Target, a CheY-like chemotaxis protein from Thermonema (possibly a single domain of it): MSLKNVLIIDDSKLDAILAKKILEKHQFADNVLLFERAMDALDYLKAFDLGRLNDFPQVIFLDVLMPEMNAQSFLENFLKLPASLRKDVTFVIMSSAIQTEIDENAFANYPHKIFFISKPISEDVLQKVHILYRA

Starting design, an 86-residue minibinder: MIELTKEELEMVIELFSKSYVFPLLGEFELEEEEKKILKEEYKKLIKEYKEVPEEFPEASELLDKYGKKLLEEAEEVMKEKIKGVE

Predicted starting complex, target first:
Amino acid sequence: MSLKNVLIIDDSKLDAILAKKILEKHQFADNVLLFERAMDALDYLKAFDLGRLNDFPQVIFLDVLMPEMNAQSFLENFLKLPASLRKDVTFVIMSSAIQTEIDENAFANYPHKIFFISKPISEDVLQKVHILYRA
Amino acid sequence: MIELTKEELEMVIELFSKSYVFPLLGEFELEEEEKKILKEEYKKLIKEYKEVPEEFPEASELLDKYGKKLLEEAEEVMKEKIKGVE
């Protein structure tokens, strides 16, 4: 069973395309939206209200390092959204093979399920995330 | 502008090919806009580093290392831009 809507937020056009193709191959979601800029993704999410709750993204794949707004800053702004819209969102925070560490402790206090992975997205990761929505 | 040695340029092209060209062209069906983006990013990579390979034969040799099916397409695009097809 595929999810409805997911976002990929990654400033690399090619990484975003590759992630989208991997999600499509595994039929992970009906709709995959790509954002090159974290601010544009945040503006998109701010436009939702409860009349559009069924269309709110269920999973957000988020590059850890982005110009202007890194993943931690994105999450801080995301939490300003109404809890009724955001409460069931899962994050997948992605790093490149060049990046050596993610400080997972910086994300320890957020009220959302967060996975930390290296790019490219693996089928194993997609299965782990999908289980959260089957139950 | 980044100035690279011949060996460093080879590593950049190899990394790009392994990370994007081979997976995207070899495993997936790309939409036309996605093909355009892949081509533009590859051309941008090659253009940024070609000042080091104004001695162009080395780039041709590097492309032979990475699989002729995918690299022949990249090599053809690169050769057309160098000959002033613009």

The site is a helical face of the target on which nonpolar Leu14, Ile17, Leu18 and Ile22 lie among charged Lys13, Asp15, Lys20, Lys21 and Lys25, with Ala97, Ile98 and Pro120 in nearby loops. The binder meets it with its first two helices and the loop joining them. All structures and outcomes here are computed predictions, untested by experiment. Each candidate makes a substitution in the incumbent, the best design so far, and is compared with it.

The first candidate changes glutamate 41 to arginine in the binder's second helix, where Glu41 rests against the target's Leu14. The substitution is predicted to impair binding severely. No reliable complex emerges, perhaps because the reversed charge is unwelcome near the target's Lys13.

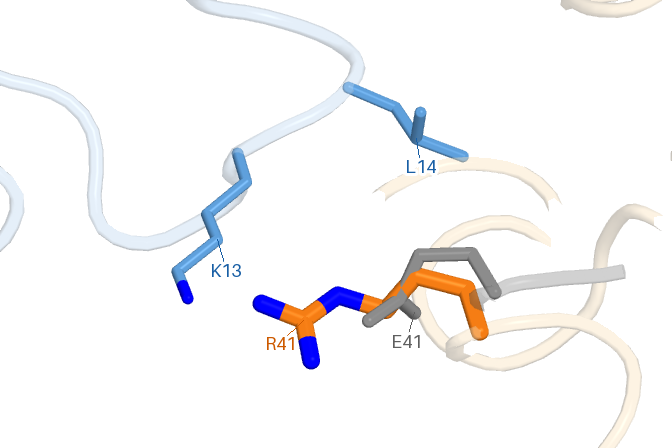
Glutamate 41 to arginine beside target Lys13 and Leu14, with the old side chain in gray, the new one in orange and target residues in blue. The close-ups each come from a single predicted structure, whose polar contacts are dashed; the description keeps to bonds found in a majority of the models.

In the binder's loop, phenylalanine 28 to aspartate replaces a ring that lies against the target's Lys21, Ile22 and Lys25. This candidate is predicted to bind far worse, and its placement on the target is uncertain. Aspartate might seem to suit the lysines, but their long hydrocarbon stems and Ile22 probably make this a patch that needs nonpolar cover.

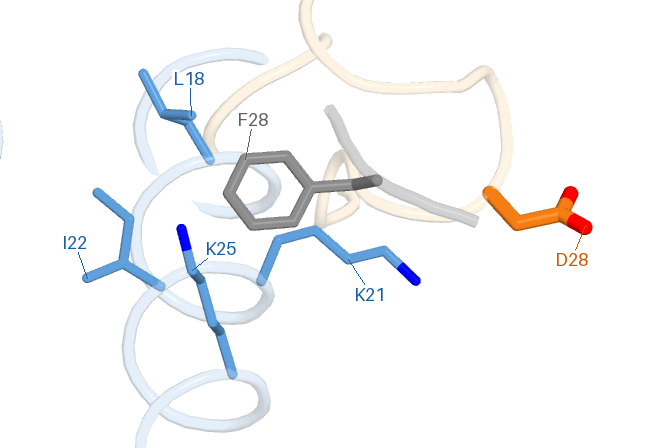
Phenylalanine 28 to aspartate, overlaid on the incumbent's pose, with target Leu18, Lys21, Ile22 and Lys25.

Glutamate 34 to tyrosine alters a second-helix residue that touches the target's Ile17 and forms a salt bridge with its Lys21. The candidate underperforms badly in silico, with no dependable binding geometry. Tyrosine offers nonpolar surface but no negative charge, so the missing salt bridge is a likely cause.

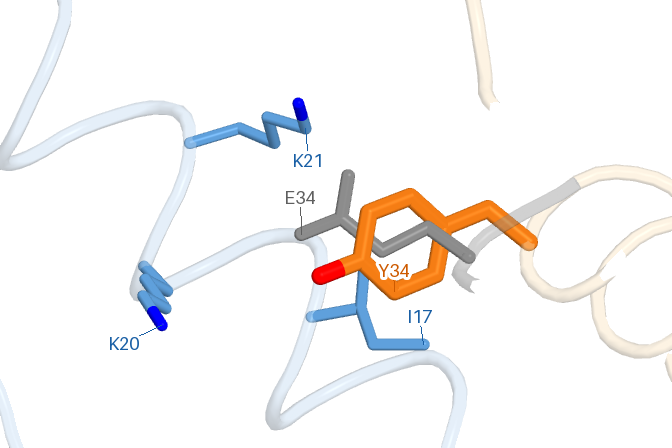
Glutamate 34 to tyrosine, with target Ile17, Lys20 and Lys21.

One turn along that helix, leucine 38 to methionine changes a side chain in contact with the target's Leu14. It is predicted to be harmful, and the complex is no longer modelled with confidence. Both residues are hydrophobic, so the compact, branched shape of leucine may fit better than a flexible, unbranched chain.

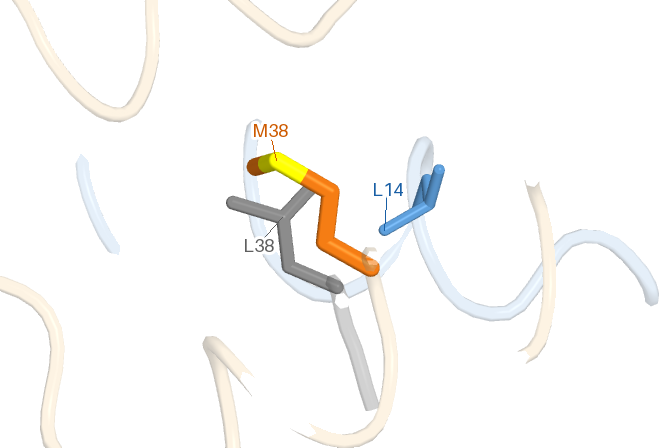
Leucine 38 to methionine, with target Leu14.

Phenylalanine 28 to valine puts a small hydrophobic residue in place of the ring that covers the target's Lys21, Ile22 and Lys25. The substitution is predicted to be harmless, though it brings no gain and is not kept. Val28 reaches only the target's Lys21, and the binder shifts. Its Phe16 and Tyr20 leave the target's Leu14, and Tyr20 loses a hydrogen bond to target Asp15. Meanwhile binder Val21 and Phe22 settle on Leu14, and binder Leu25 on target Leu18. This repacking may offset the smaller side chain.

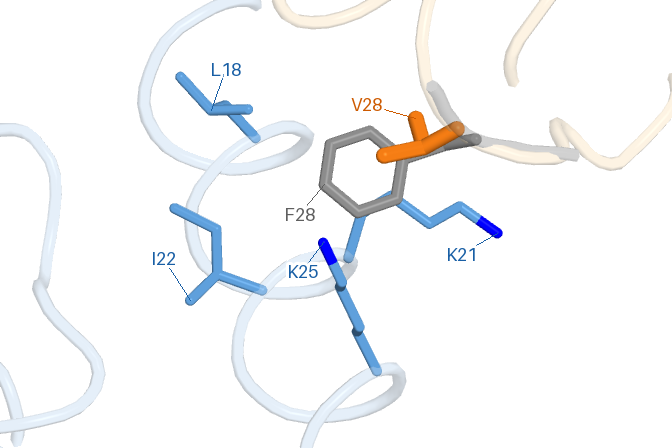
Phenylalanine 28 to valine, with target Leu18, Lys21, Ile22 and Lys25.

Leucine 30 to aspartate affects a loop residue that only grazes the target's Lys21. Binding is predicted to be much worse, and the binder finds no convincing position. So light a contact hardly explains the loss; Leu30 may also support the loop in a way that a short, charged side chain cannot.

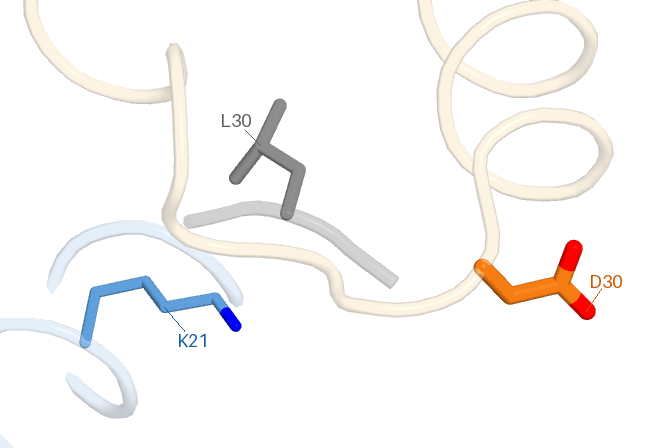
Leucine 30 to aspartate, overlaid on the incumbent's pose, with target Lys21.

Glutamate 34 to asparagine places a short amide where the acid touches the target's Ile17 and pairs with its Lys21. This is predicted to be very harmful, leaving the arrangement of the two proteins in doubt. Both a bulky and a small neutral replacement now fare poorly, which suggests that glutamate's charge and reach matter here.

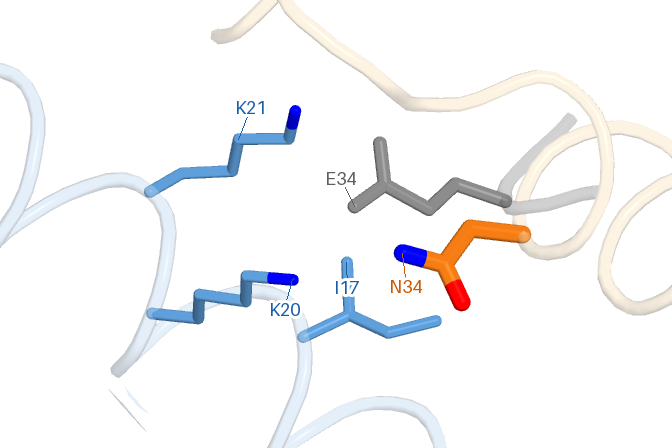
Glutamate 34 to asparagine, overlaid on the incumbent's pose, with target Ile17, Lys20 and Lys21.

Back in the loop, glutamate 29 to tyrosine changes a residue whose backbone hydrogen-bonds to the target's Lys21. The candidate underperforms by a wide margin in silico and yields no trustworthy complex. Tyrosine has the same backbone groups, so the contacts give no direct explanation, although a bulky ring might disturb the loop's shape.

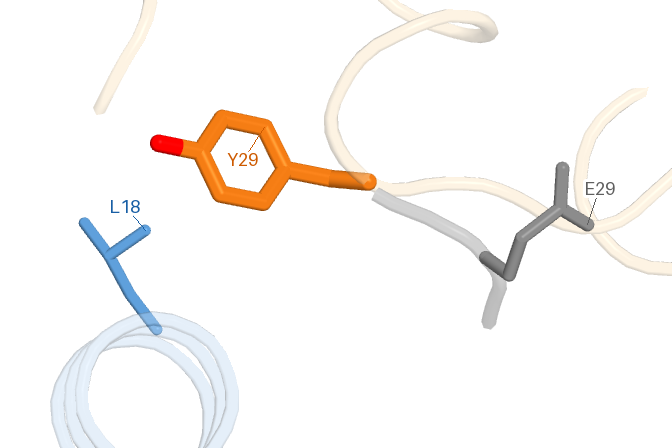
Glutamate 29 to tyrosine, overlaid on the incumbent's pose, with target Leu18.

Proline 23 to phenylalanine falls in the binder's first helix, where Pro23 just brushes the target's Leu18. It is predicted to improve binding greatly, and this candidate becomes the incumbent. Phe23 itself makes no consistent contact with the target. Instead the binder shifts, bringing its Ile13 onto target Ile98 and its Val21 onto target Leu14 and Leu18, while its Phe16 and Tyr20 give up their contacts with the target. The benefit is probably indirect: proline lacks the backbone NH needed for helical hydrogen bonding, and replacing it may let the helix present a better-fitting face.

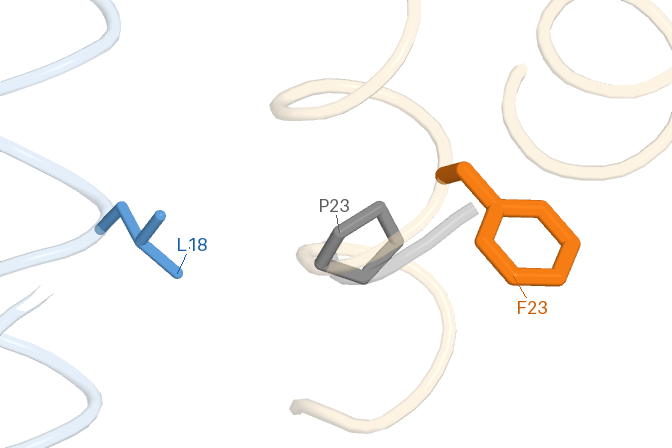
Proline 23 to phenylalanine, with target Leu18.

On this new background, glutamate 29 to alanine trims the residue whose backbone bonds to the target's Lys21. Predicted binding is essentially unchanged, and the incumbent stays. Ala29 keeps the hydrogen bond, although binder Phe28 slips off target Leu18. The acidic side chain seems dispensable, so the earlier result with tyrosine more likely reflects added bulk than lost charge.

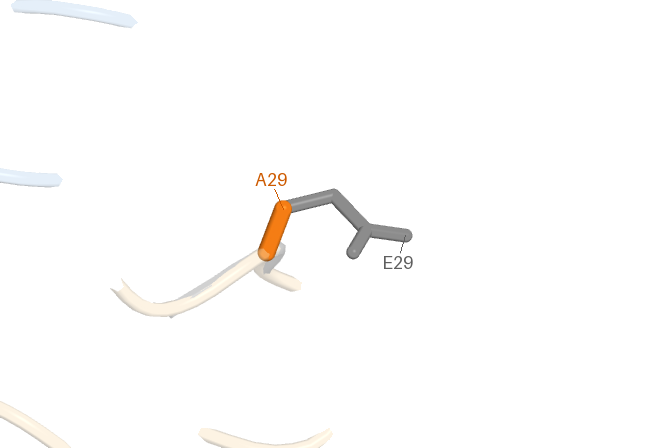
Glutamate 29 to alanine, with no target residue near enough to be drawn.

Valine 21 to lysine introduces a charge in the first helix, where Val21 sits against the target's Leu14 and Leu18. The candidate outperforms the incumbent in silico and takes its place. The binder's new Lys21 still touches both leucines and adds a salt bridge to target Asp15. Binder Lys18 also reaches target Leu14, while binder Leu25 leaves target Ile17 and Leu18, and binder Glu41 leaves Leu14. Lysine probably suits this boundary because its stem can cover nonpolar surface while its tip meets the acid.

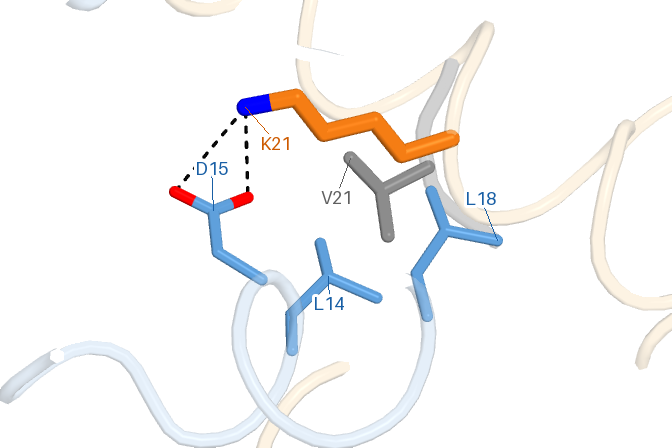
Valine 21 to lysine, with target Leu14, Asp15 and Leu18.

With Phe23 and Lys21 both carried forward in the binder, phenylalanine 28 to glutamate replaces a ring that now spans the target's Leu18, Lys21, Ile22 and Lys25. A large loss of binding is predicted. Glu28 has no lasting contact with the target, and binder Leu25 meets target Leu18 and Lys21 instead. As with aspartate, the nearby positive charges apparently cannot repay the loss of hydrophobic contact.

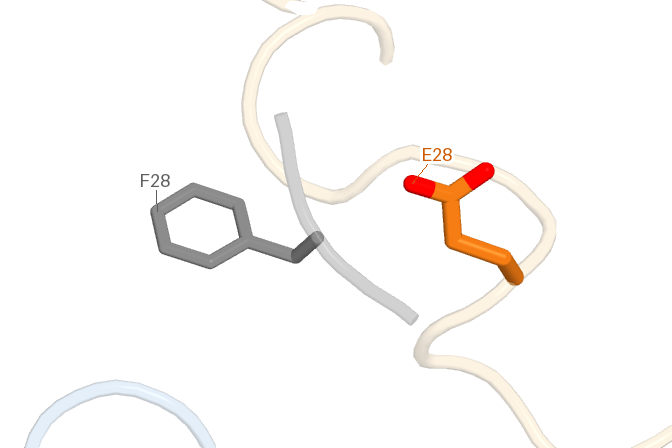
Phenylalanine 28 to glutamate, with the incumbent overlaid on the candidate's pose and no target residue near enough to be drawn.

Isoleucine 13 to valine removes a methylene group from a first-helix residue that touches Ala97 and Ile98 in a target loop. This candidate is predicted to bind worse. Val13 retains Ile98 but no longer reaches Ala97, and binder Leu25 replaces Phe28 against target Leu18. Isoleucine's extra length probably helps fill the space against this loop.

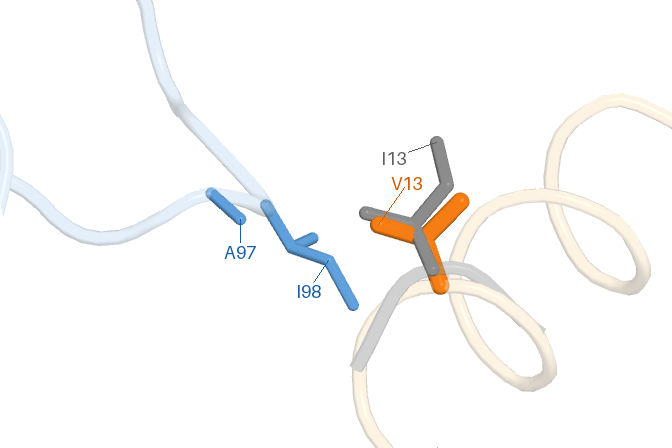
Isoleucine 13 to valine, with target Ala97 and Ile98.

Phenylalanine 28 to glutamine sets a neutral polar side chain where the ring meets the target's Leu18, Lys21, Ile22 and Lys25. The substitution is predicted to impair binding sharply. Gln28 keeps only target Lys21, and binder Ile13 and Leu38 lose target Ile98 and Leu14, respectively. Binder Leu25 gains target Ile17 and Leu18, and binder Glu31 forms a salt bridge with target Lys20, but these evidently fall short. Since glutamine is uncharged, polarity itself looks like the problem at position 28.

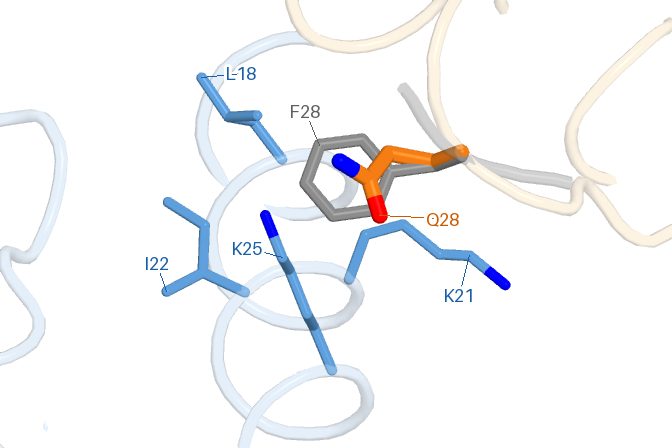
Phenylalanine 28 to glutamine, with target Leu18, Lys21, Ile22 and Lys25.

Leucine 30 to methionine changes a loop residue that, in the incumbent, leans on the target's Lys21. In silico, it underperforms heavily. Met30 keeps that contact and binder Leu25 gains target Leu18, but binder Phe28 loses target Leu18 and Ile22, and binder Ile13 loses target Ala97. The cost may come from unsettling the loop that positions Phe28.

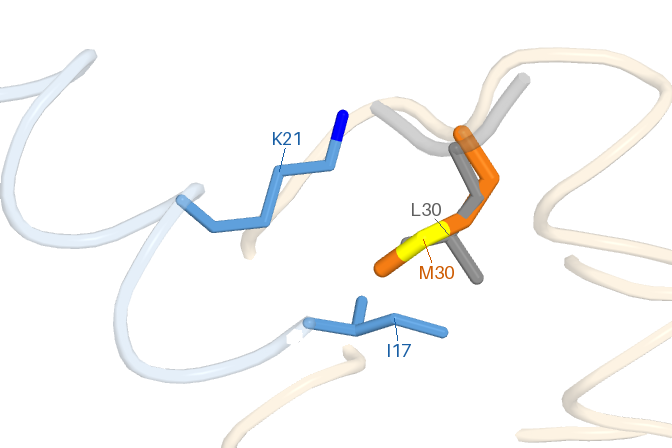
Leucine 30 to methionine, with target Ile17 and Lys21.

Leucine 30 to tryptophan puts a much larger side chain at the same contact with the target's Lys21. It is predicted to be harmless but no help, so the incumbent remains. Trp30 only skims the lysine. Binder Leu25 again gains target Leu18 and binder Ile13 loses target Ala97, while binder Phe28 loses Leu18 but holds on to target Ile22. That retained contact may separate tryptophan from methionine, though the contacts explain the difference only in part.

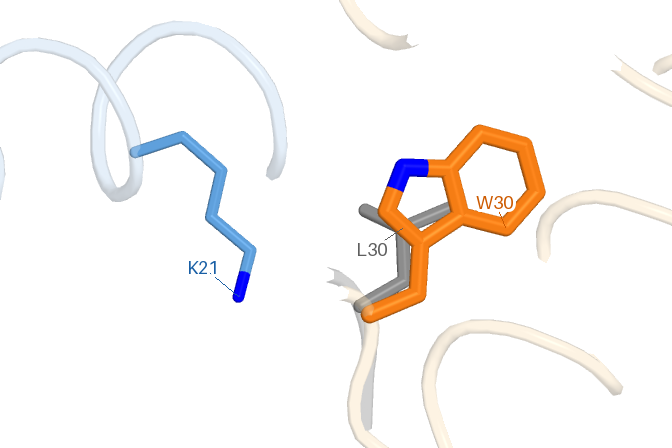
Leucine 30 to tryptophan, with target Lys21.

Phenylalanine 28 to tyrosine adds a hydroxyl to the ring lying across the target's Leu18, Lys21, Ile22 and Lys25. The candidate performs on a par with the incumbent in silico and is not adopted. Tyr28 touches the same target residues, which suggests that the ring does the work and the hydroxyl is merely tolerated.

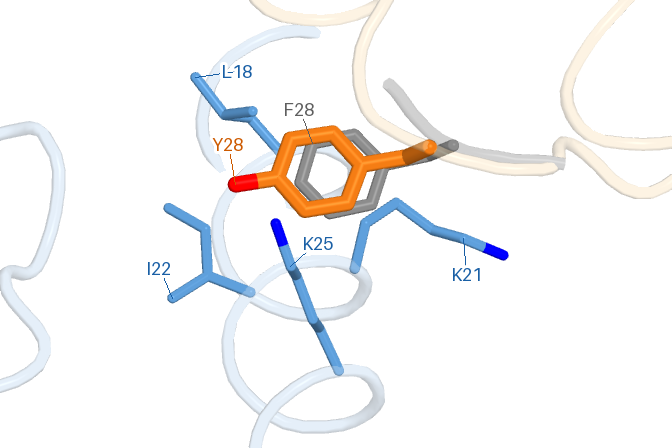
Phenylalanine 28 to tyrosine, with target Leu18, Lys21, Ile22 and Lys25.

The best design overall carries proline 23 to phenylalanine and valine 21 to lysine. It is predicted to bind far better than the starting design, and its interface is modelled with confidence.

Final design: MIELTKEELEMVIELFSKSYKFFLLGEFELEEEEKKILKEEYKKLIKEYKEVPEEFPEASELLDKYGKKLLEEAEEVMKEKIKGVE

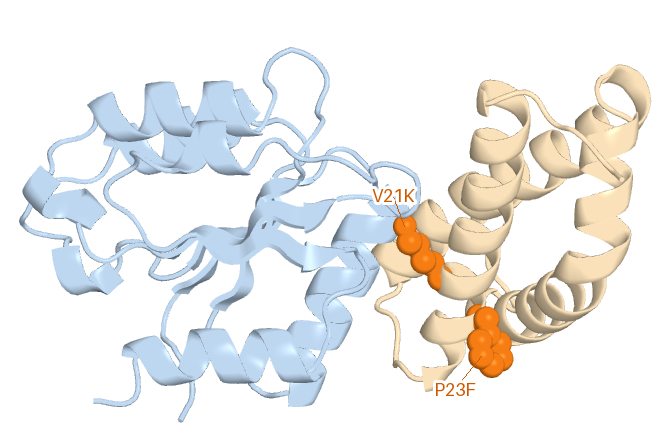
The whole final complex, with the target in pale blue, the binder in pale orange and the side chains that differ from the start as orange spheres.

Against this target, the predictions favor a binder that covers the nonpolar strip of Leu14, Ile17, Leu18 and Ile22 and pairs with the charges along its edges. In the binder's first helix, they favor isoleucine over valine at position 13, against target Ala97 and Ile98, and lysine at position 21, lying over the leucines to reach target Asp15. Phenylalanine is preferred to proline at position 23, apparently for its effect on the helix and the pose.

In the binder's loop, position 28 calls for a hydrophobic side chain: phenylalanine or tyrosine covers the patch, and valine is tolerated in the starting design with a shifted pose. Position 29 contributes through its backbone and accepts glutamate or alanine, while position 30 accepts leucine or tryptophan. In the second helix, the predictions favor Glu34 for its salt bridge to target Lys21, Leu38 against target Leu14 and Ile17, and Glu41 beside target Lys13.

The substitutions to avoid, on these predictions, are acids or glutamine at binder position 28, tyrosine at 29, aspartate or methionine at 30, tyrosine or asparagine at 34, methionine at 38 and arginine at 41. Although the site is rich in lysine, trading a hydrophobic loop residue for an acid is predicted to impair binding in every case tried.